Student: The target is the Bacteriophage T5 Orf172 DNA-binding domain-containing protein from Mycena: MHSLLRAALRAPPSPSDKAGTFYMYEIRPRQPNRPVRRAQAKLGRAKDPLKRKVQWFRKCRGQRQRWWCYWRVPFAAKFERLIHLHFKLRGAWLGRQPCDFCPTKHQEKYDLEACGGRAGVRAAVELYLGLLRWRILRVDM

The starting binder is a nanobody, numbered sequentially along its chain: QVQLQESGGGLVQAGGSLRLSCAASGSLSSNDVVGWYRQAPGKQREFVAISDSVISAAAGSVKGRFTISRDNAKNTVYLQMNSLEPEDTAVYYCNVGKGFREYWGQGTQVTVSA

Modelled complex:
């Protein structure tokens, strides 16, 4: 196991960390005939995943979201950091990405193929929930 | 298209060991996500173990007893199961993720008697 990953697993959550959700969705164009050169996923956390879905839909108006699922987790910031580290180590992180539709430079985008697809993301999330001895509470969307 | 064939299941007494094999019809690379899942009667399918380019590990419920491995030269994934308990009784499925595609084996029955 990579030493950074072992340290992230063992580190206690920060005092301000709290229960929330970890979510994943595929980024799709709103225009159905626009080509997709590289499938991208957004991996993030939210207190309310449905409210987050609306916020992103309104903010990035050229994009739509194909939500797969989210998981309820007891320490959302720790879990998000752990999953991002996993996929950065896999070489799937796309870095800071400018957006054509909003001023935000997005930092939570991942090459979906390099993640191992939807199945690969789900498997990694559920592996880390198991390693942390956290209950798996997945909501499919 | 990849086809997966599990073998090595069977009946074993508690405390015993089994080694499951999963032969893939296509090439396995280090970037492929390989794993094992299980499903007991009347229960949801449960994650058992994963190996990818970052980590090889088993779920907490079987950690220390089950080990995933693979031999990419033989296109084969393994699950070594030690210290088996009756609650490990299930059908075990091999799973491979290659890019956007996910493949499942037919399953192999493992039965652990008290």
């Amino acid at each position: 196991m990579h030493s950074l990953l072992r340290a992230a697993l063992r580190a206690p959550p920060s005092p301000s960390d709290k229960a929330g959700t970890f979510y994943m969705y595929e980024i799709r164009p709103r225009q159905p005939n626009r080509p997709v050169r590289r499938a991208q996923a957004k991996l993030g956390r939210a207190k309310d995943p449905l409210k987050r879905k609306v916020q992103w839909f309104r903010k990035c108006r050229g994009q739509r979201q194909r939500w797969w699922c989210y998981w309820r987790v007891p320490f959302a910031a720790k879990f998000e950091r752990l999953i991002h580290l996993h996929f950065k180590l896999r070489g799937a992180w796309l870095g800071r990405q400018p957006c054509d539709f909003c001023p935000t430079k997005h930092q939570e985008k991942y090459d979906l193929e390099a993640c191992g697809g939807r199945a690969g993301v789900r498997a990694a999330v559920e592996l880390y929930l198991g390693l942390l001895r956290w209950r798996i509470l997945r909501v499919d969307m | 298209q990849v086809q997966l064939q599990e073998s090595g299941g069977g009946l074993v007494q508690a405390g015993g060991s089994l080694r499951l094999s999963c032969a893939a019809s296509g090439s396995l690379s280090s970037n492929d996500v390989v794993g094992w899942y299980r499903q007991a009667p009347g229960k949801q399918r449960e994650f058992v173990a994963i190996s990818d380019s970052v980590i090889s590990a088993a779920a907490g419920s079987v950690k220390g007893r089950f080990t995933i491995s693979r031999d990419n030269a033989k296109n084969t994934v393994y699950l070594q199961m030690n210290s088996l308990e009756p609650e490990d009784t299930a059908v075990y499925y091999c799973n491979v993720g290659k890019g956007f595609r996910e493949y499942w084996g037919q399953g192999t029955q493992v039965t652990v008697s008290a």

Tutor: All structures and outcomes here come from prediction rather than measurement, and real binding may differ.

Student: Does the binder's E102M variant bind more tightly than the starting design, our baseline?

Tutor: No; predicted binding is far weaker. In CDR3, E102 rests against the target's A119 and forms a salt bridge with its R122. Methionine has no charge to pair with arginine, which may be why the variant has no reliable placement on the target.

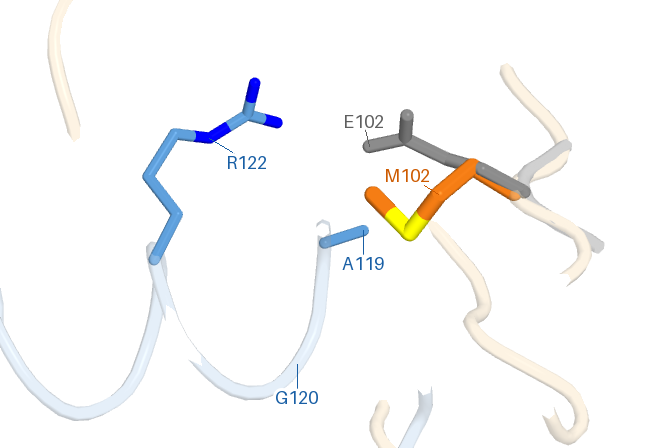
E102M laid onto the baseline pose near target A119, G120 and R122, with the old side chain gray, the new one orange and target residues blue. In every panel, a dashed line is a polar contact in that particular model; the description keeps to bonds found in a majority of the models.

Student: Is the effect of I55H on affinity positive, negative, or null?

Tutor: Strongly negative, as predicted. I55, in CDR2, lies against the target's M1, L127 and Y128. With histidine the binding arrangement becomes uncertain, suggesting that a polar ring suits this hydrophobic patch poorly.

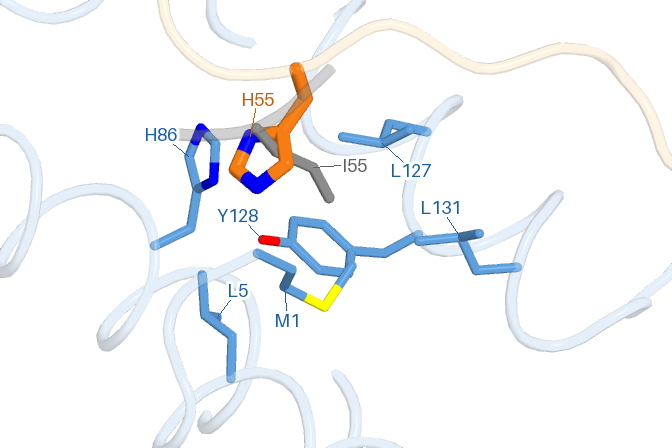
I55H among target residues including M1, L127 and Y128.

Student: Describe the binding consequence of E102G.

Tutor: A steep predicted decline. Glycine removes the side chain that reaches the target's A119 and R122, and no dependable complex emerges. Losing the salt bridge is again a plausible cause, perhaps with added loop flexibility.

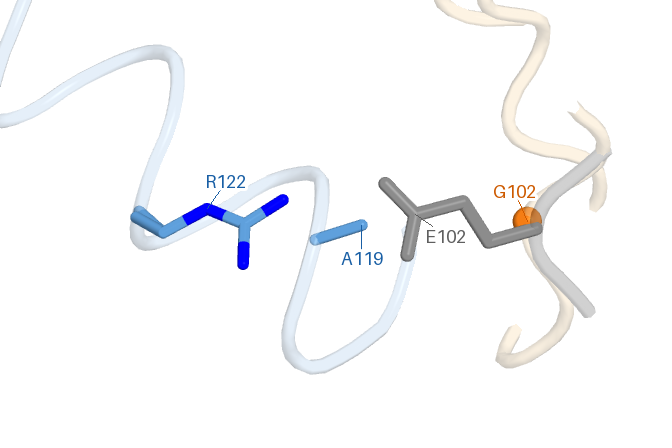
E102G laid onto the baseline pose beside target A119 and R122.

Student: Would V54R likely compromise the binder's hold on the target?

Tutor: Yes, severely, according to the prediction. V54 in CDR2 nestles against the target's H86, L89 and R90. Arginine would bring bulk and a positive charge beside R90, which could explain why this variant cannot be placed with confidence.

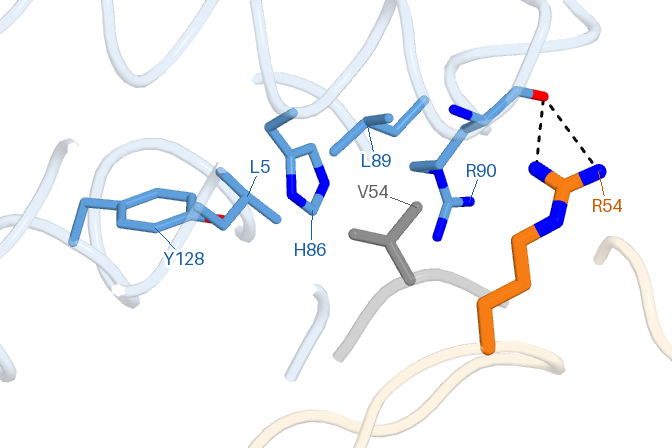
V54R with target residues including H86, L89 and R90.

Student: Does A58N make this a better or a worse binder?

Tutor: A much worse one, as modelled. A58 in CDR2 only grazes the target's L127 and L131, yet asparagine leaves the complex poorly defined. Such slight contacts do not explain so large a loss.

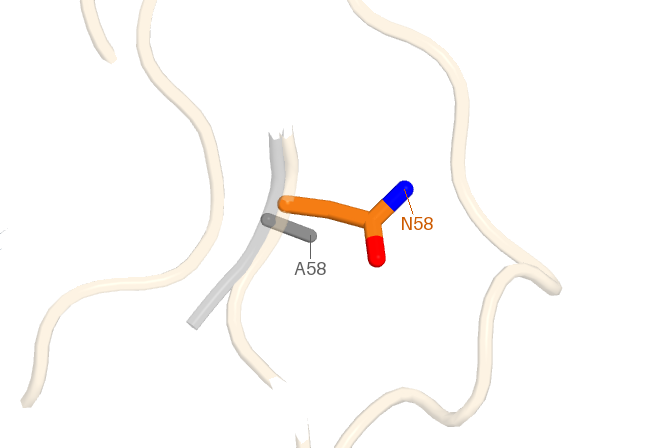
A58N, with no target residue close enough to be drawn.

Student: Does the E102D variant bind more tightly than the baseline?

Tutor: No; computed binding is far weaker, with no trustworthy placement. Aspartate keeps the negative charge but is one carbon shorter. Taken with methionine and glycine, this suggests that pairing with the target's R122 requires glutamate's reach as well as its charge.

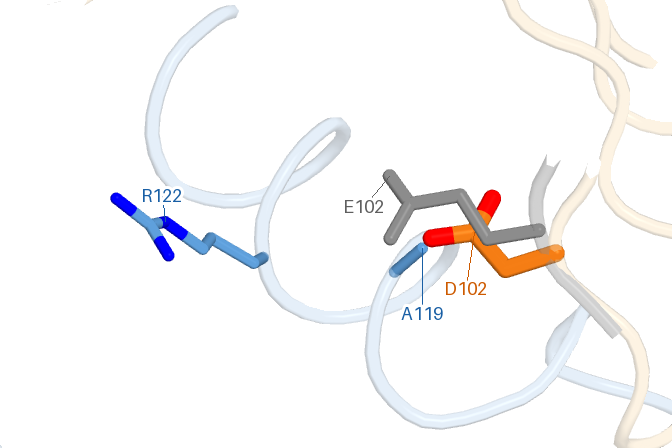
E102D beside target A119 and R122.

Student: Is the effect of F100A on affinity positive, negative, or null?

Tutor: Strongly positive in the prediction, and this variant becomes the baseline. F100 in CDR3 contacts the target's A39, L112 and E113, whereas alanine keeps only L112. Meanwhile, the binder's framework residue F47 gains contact with target A123. Removing the bulky ring may let the whole nanobody settle more comfortably.

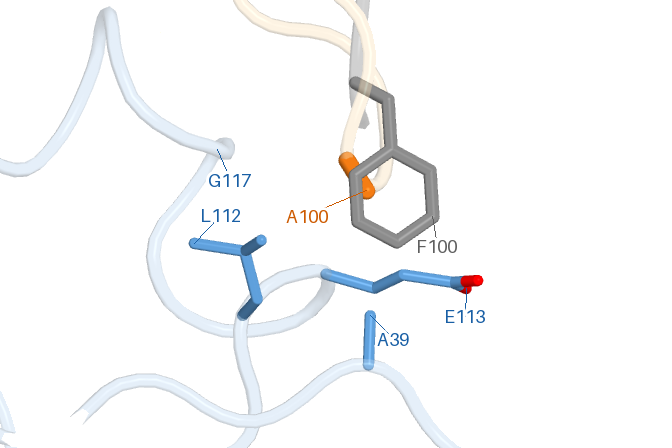
F100A with target A39, L112, E113 and G117.

Student: Sum up the binding consequence of A57L.

Tutor: A large expected decline. A57 in CDR2 sits against the target's L127, and with leucine no convincing binding arrangement appears. Although both side chains are hydrophobic, there may be room only for the smaller one.

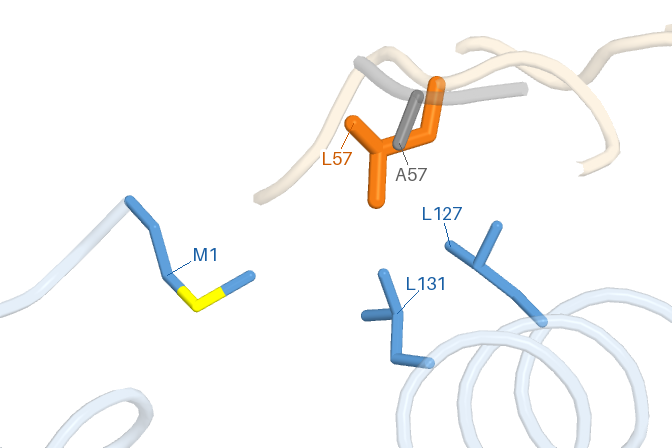
A57L near target M1, L127 and L131.

Student: Would V54I likely compromise the binder's hold?

Tutor: Unlikely; the hold is predicted to tighten, so V54I joins F100A in the baseline. Isoleucine meets the same target residues as valine: H86, L89 and R90. Elsewhere, binder S53 gains a hydrogen bond to target R90, and binder E102 a salt bridge with target R118. Unlike arginine, this small, uncharged enlargement seems to refine the fit.

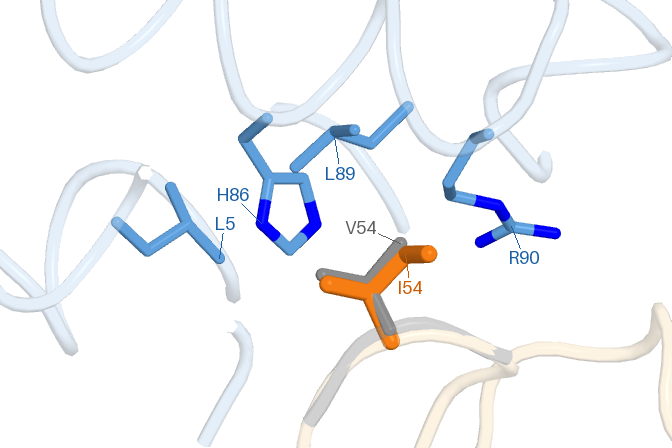
V54I with target L5, H86, L89 and R90.

Student: Does G97E give a better or a worse binder?

Tutor: A far worse one, by prediction. G97 in CDR3 lightly brushes the target's G116 and A119. Glutamate adds a long, charged side chain where there was none, and the binder's position becomes uncertain, possibly through crowding or an altered loop shape.

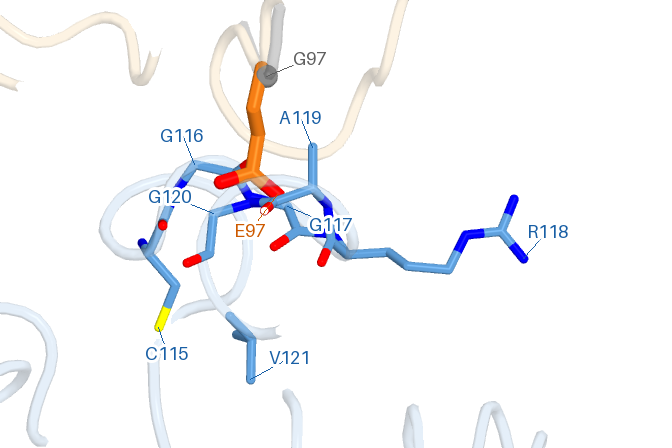
G97E laid onto the baseline pose beside target residues C115 to V121.

Student: Does the variant combining S53P, I54V and S56E bind more tightly than the baseline?

Tutor: No; modelled binding is far weaker, and the complex is ill defined. In CDR2, proline removes the hydroxyl of S53, a residue hydrogen-bonded to target R90, and constrains the backbone. I54V reverses the earlier gain, while S56E adds charge at a position without consistent target contact. The loss cannot be assigned to any one substitution.

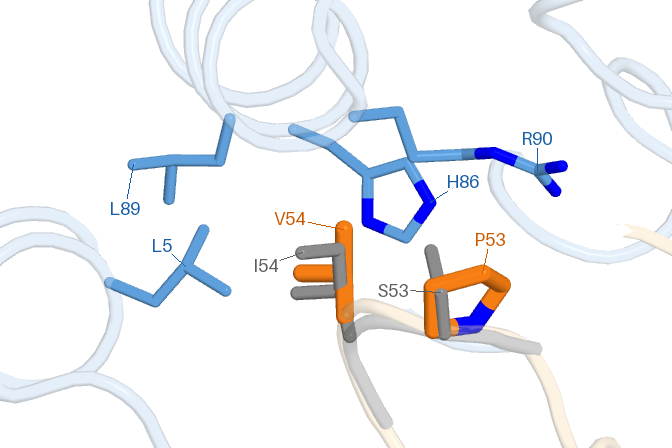
I54V and S53P near target L5, H86, L89 and R90.

Student: Is the joint effect of I55L, V96A and A100V positive, negative, or null?

Tutor: Positive for predicted affinity, and all three enter the baseline. Binder I55, which by now contacts only target L127, becomes a leucine that also reaches H86. In CDR3, V100 keeps alanine's contact with target L112 and adds E113, while position 96 skims target A119 either way. Slightly fuller packing may help, but no substitution can be credited alone.

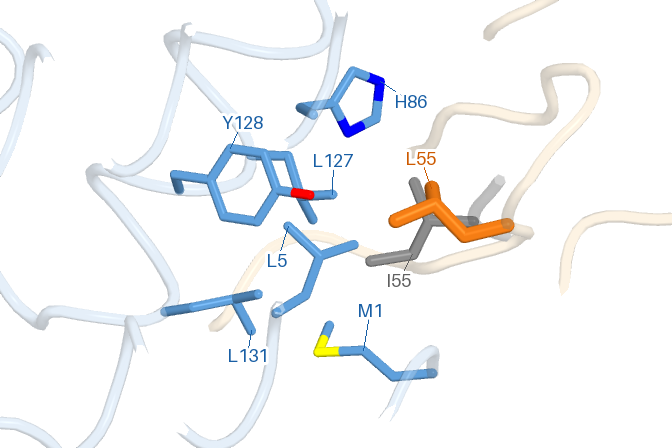
I55L among target residues including H86, L127 and Y128.

Student: Briefly, what is the binding consequence of G97T?

Tutor: A sharp computed decline, with no reliable placement. Threonine is neutral and smaller than glutamate, so charge alone cannot explain both results. The binder may need glycine's tiny size or backbone freedom where it passes the target's G116 and A119.

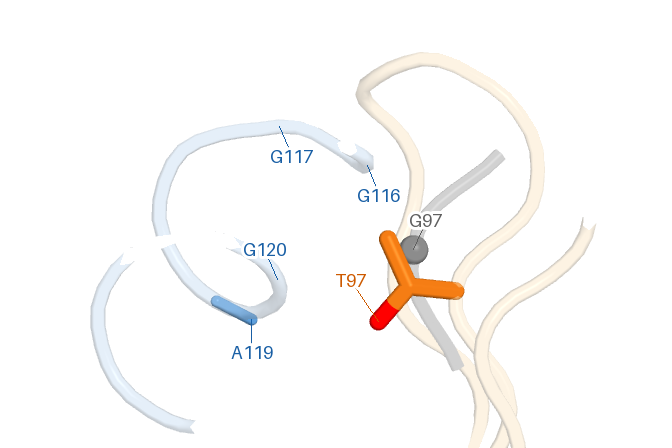
G97T beside target G116, G117, A119 and G120.

Student: Would G99E likely compromise the binder's hold?

Tutor: Unlikely; the predicted hold stays about the same, and the baseline keeps glycine. G99 in CDR3 makes a backbone-to-backbone hydrogen bond with the target's G117. With glutamate that bond is absent, and a like charge sits near the target's E113. Both changes look unfavorable, so the contacts do not explain the tolerance.

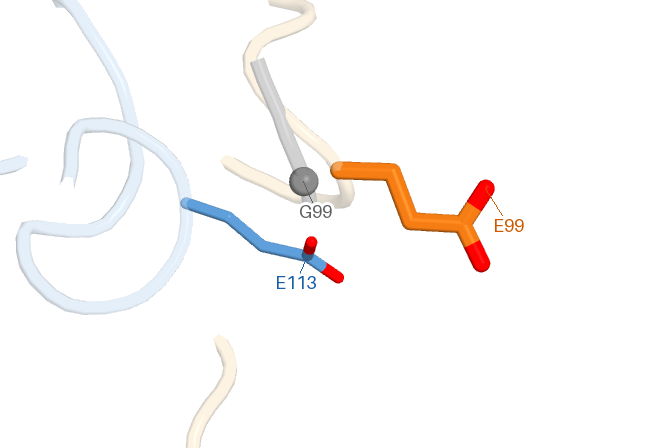
G99E beside target E113.

Student: Do D52N, G97S and G99S together make a better or a worse binder?

Tutor: A much worse one is predicted, with no clear binding arrangement. D52 in CDR2 hydrogen-bonds to the target's H86 and lies against its R90 in a salt bridge, which neutral asparagine cannot form. The serines add side chains near target G116, G117 and A119. Lost charge and disturbance at binder position 97 are both plausible causes, but this variant cannot separate them.

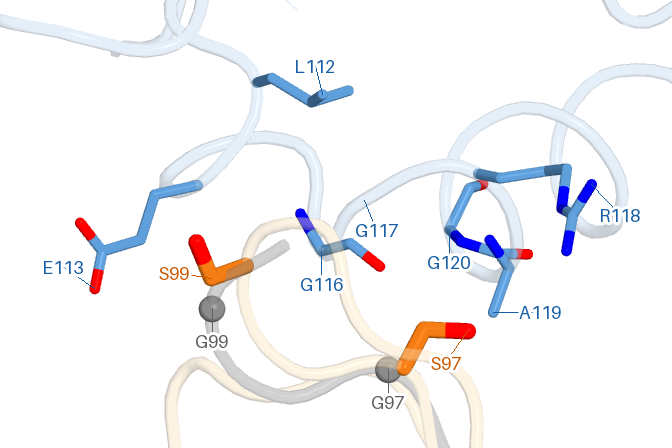
G99S and G97S laid onto the baseline pose near target residues including G116, G117 and A119.

Student: Does the L55D variant bind more tightly than the baseline?

Tutor: No; binding is expected to be far weaker. L55 fits against the target's H86 and L127, and aspartate leaves the binder without a settled position. As with histidine, the likely difficulty is a polar group in largely hydrophobic surroundings, here with the cost of burying a charge.

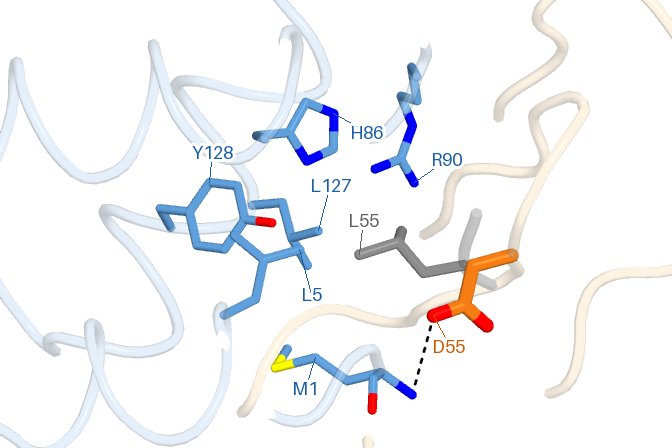
L55D among target residues including H86, R90 and L127.

Student: Is the effect of L55F on affinity positive, negative, or null?

Tutor: Strongly negative, as computed. Phenylalanine still touches the target's H86 and L127, but contacts disappear elsewhere: the hydrogen bonds from binder framework residue Y37 to target R122 and from binder S53 to target R90, and the packing of binder I50 against target A124. The larger ring may shift the nanobody, so hydrophobicity alone seems insufficient.

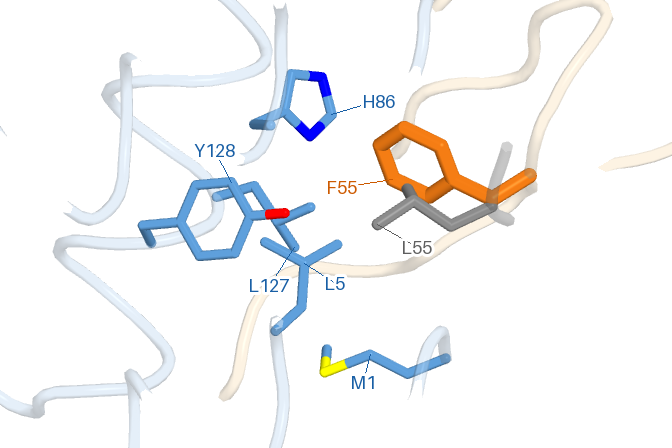
L55F among target residues including H86, L127 and Y128.

Student: Which design is best overall?

Tutor: The one carrying V54I, I55L, V96A and F100V relative to the start. It has a confidently modelled interface and is predicted to bind far better than the starting design: QVQLQESGGGLVQAGGSLRLSCAASGSLSSNDVVGWYRQAPGKQREFVAISDSILSAAAGSVKGRFTISRDNAKNTVYLQMNSLEPEDTAVYYCNAGKGVREYWGQGTQVTVSA

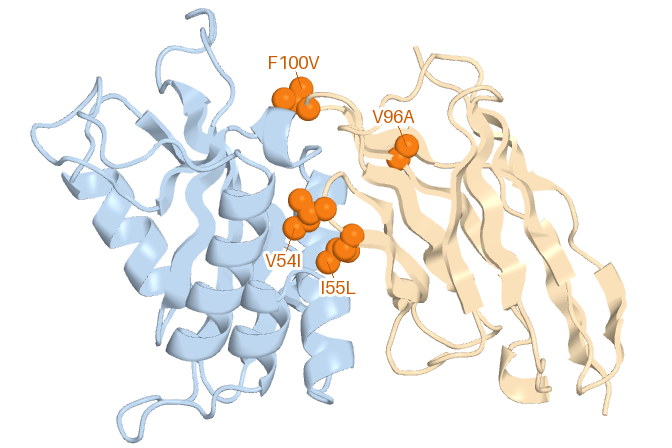
The whole final complex, with the target pale blue, the binder pale orange and side chains that differ from the start as orange spheres.

Student: What does this target want from a binder?

Tutor: The predictions favor closely fitted hydrophobic side chains on the target's helices, flanked by acidic partners for its arginines. In CDR2, that means isoleucine at 54 against target H86, L89 and R90, leucine at 55 against H86 and L127, and alanine at 57 and 58. The binder's F47 and I50, never varied, extend the packing around target A123 and L127.

Binder D52 and S53 engage target R90, although neither is changed alone. In CDR3, the predictions favor glutamate at 102 to reach target R118 and R122, glycine at 97, and a small hydrophobic residue at 100 beside target L112, while position 99 tolerates glutamate.

On the binder, they argue against shortening or neutralizing E102, putting arginine at 54, using polar or aromatic residues at 55, enlarging 57, 58 or 97, and keeping phenylalanine at 100.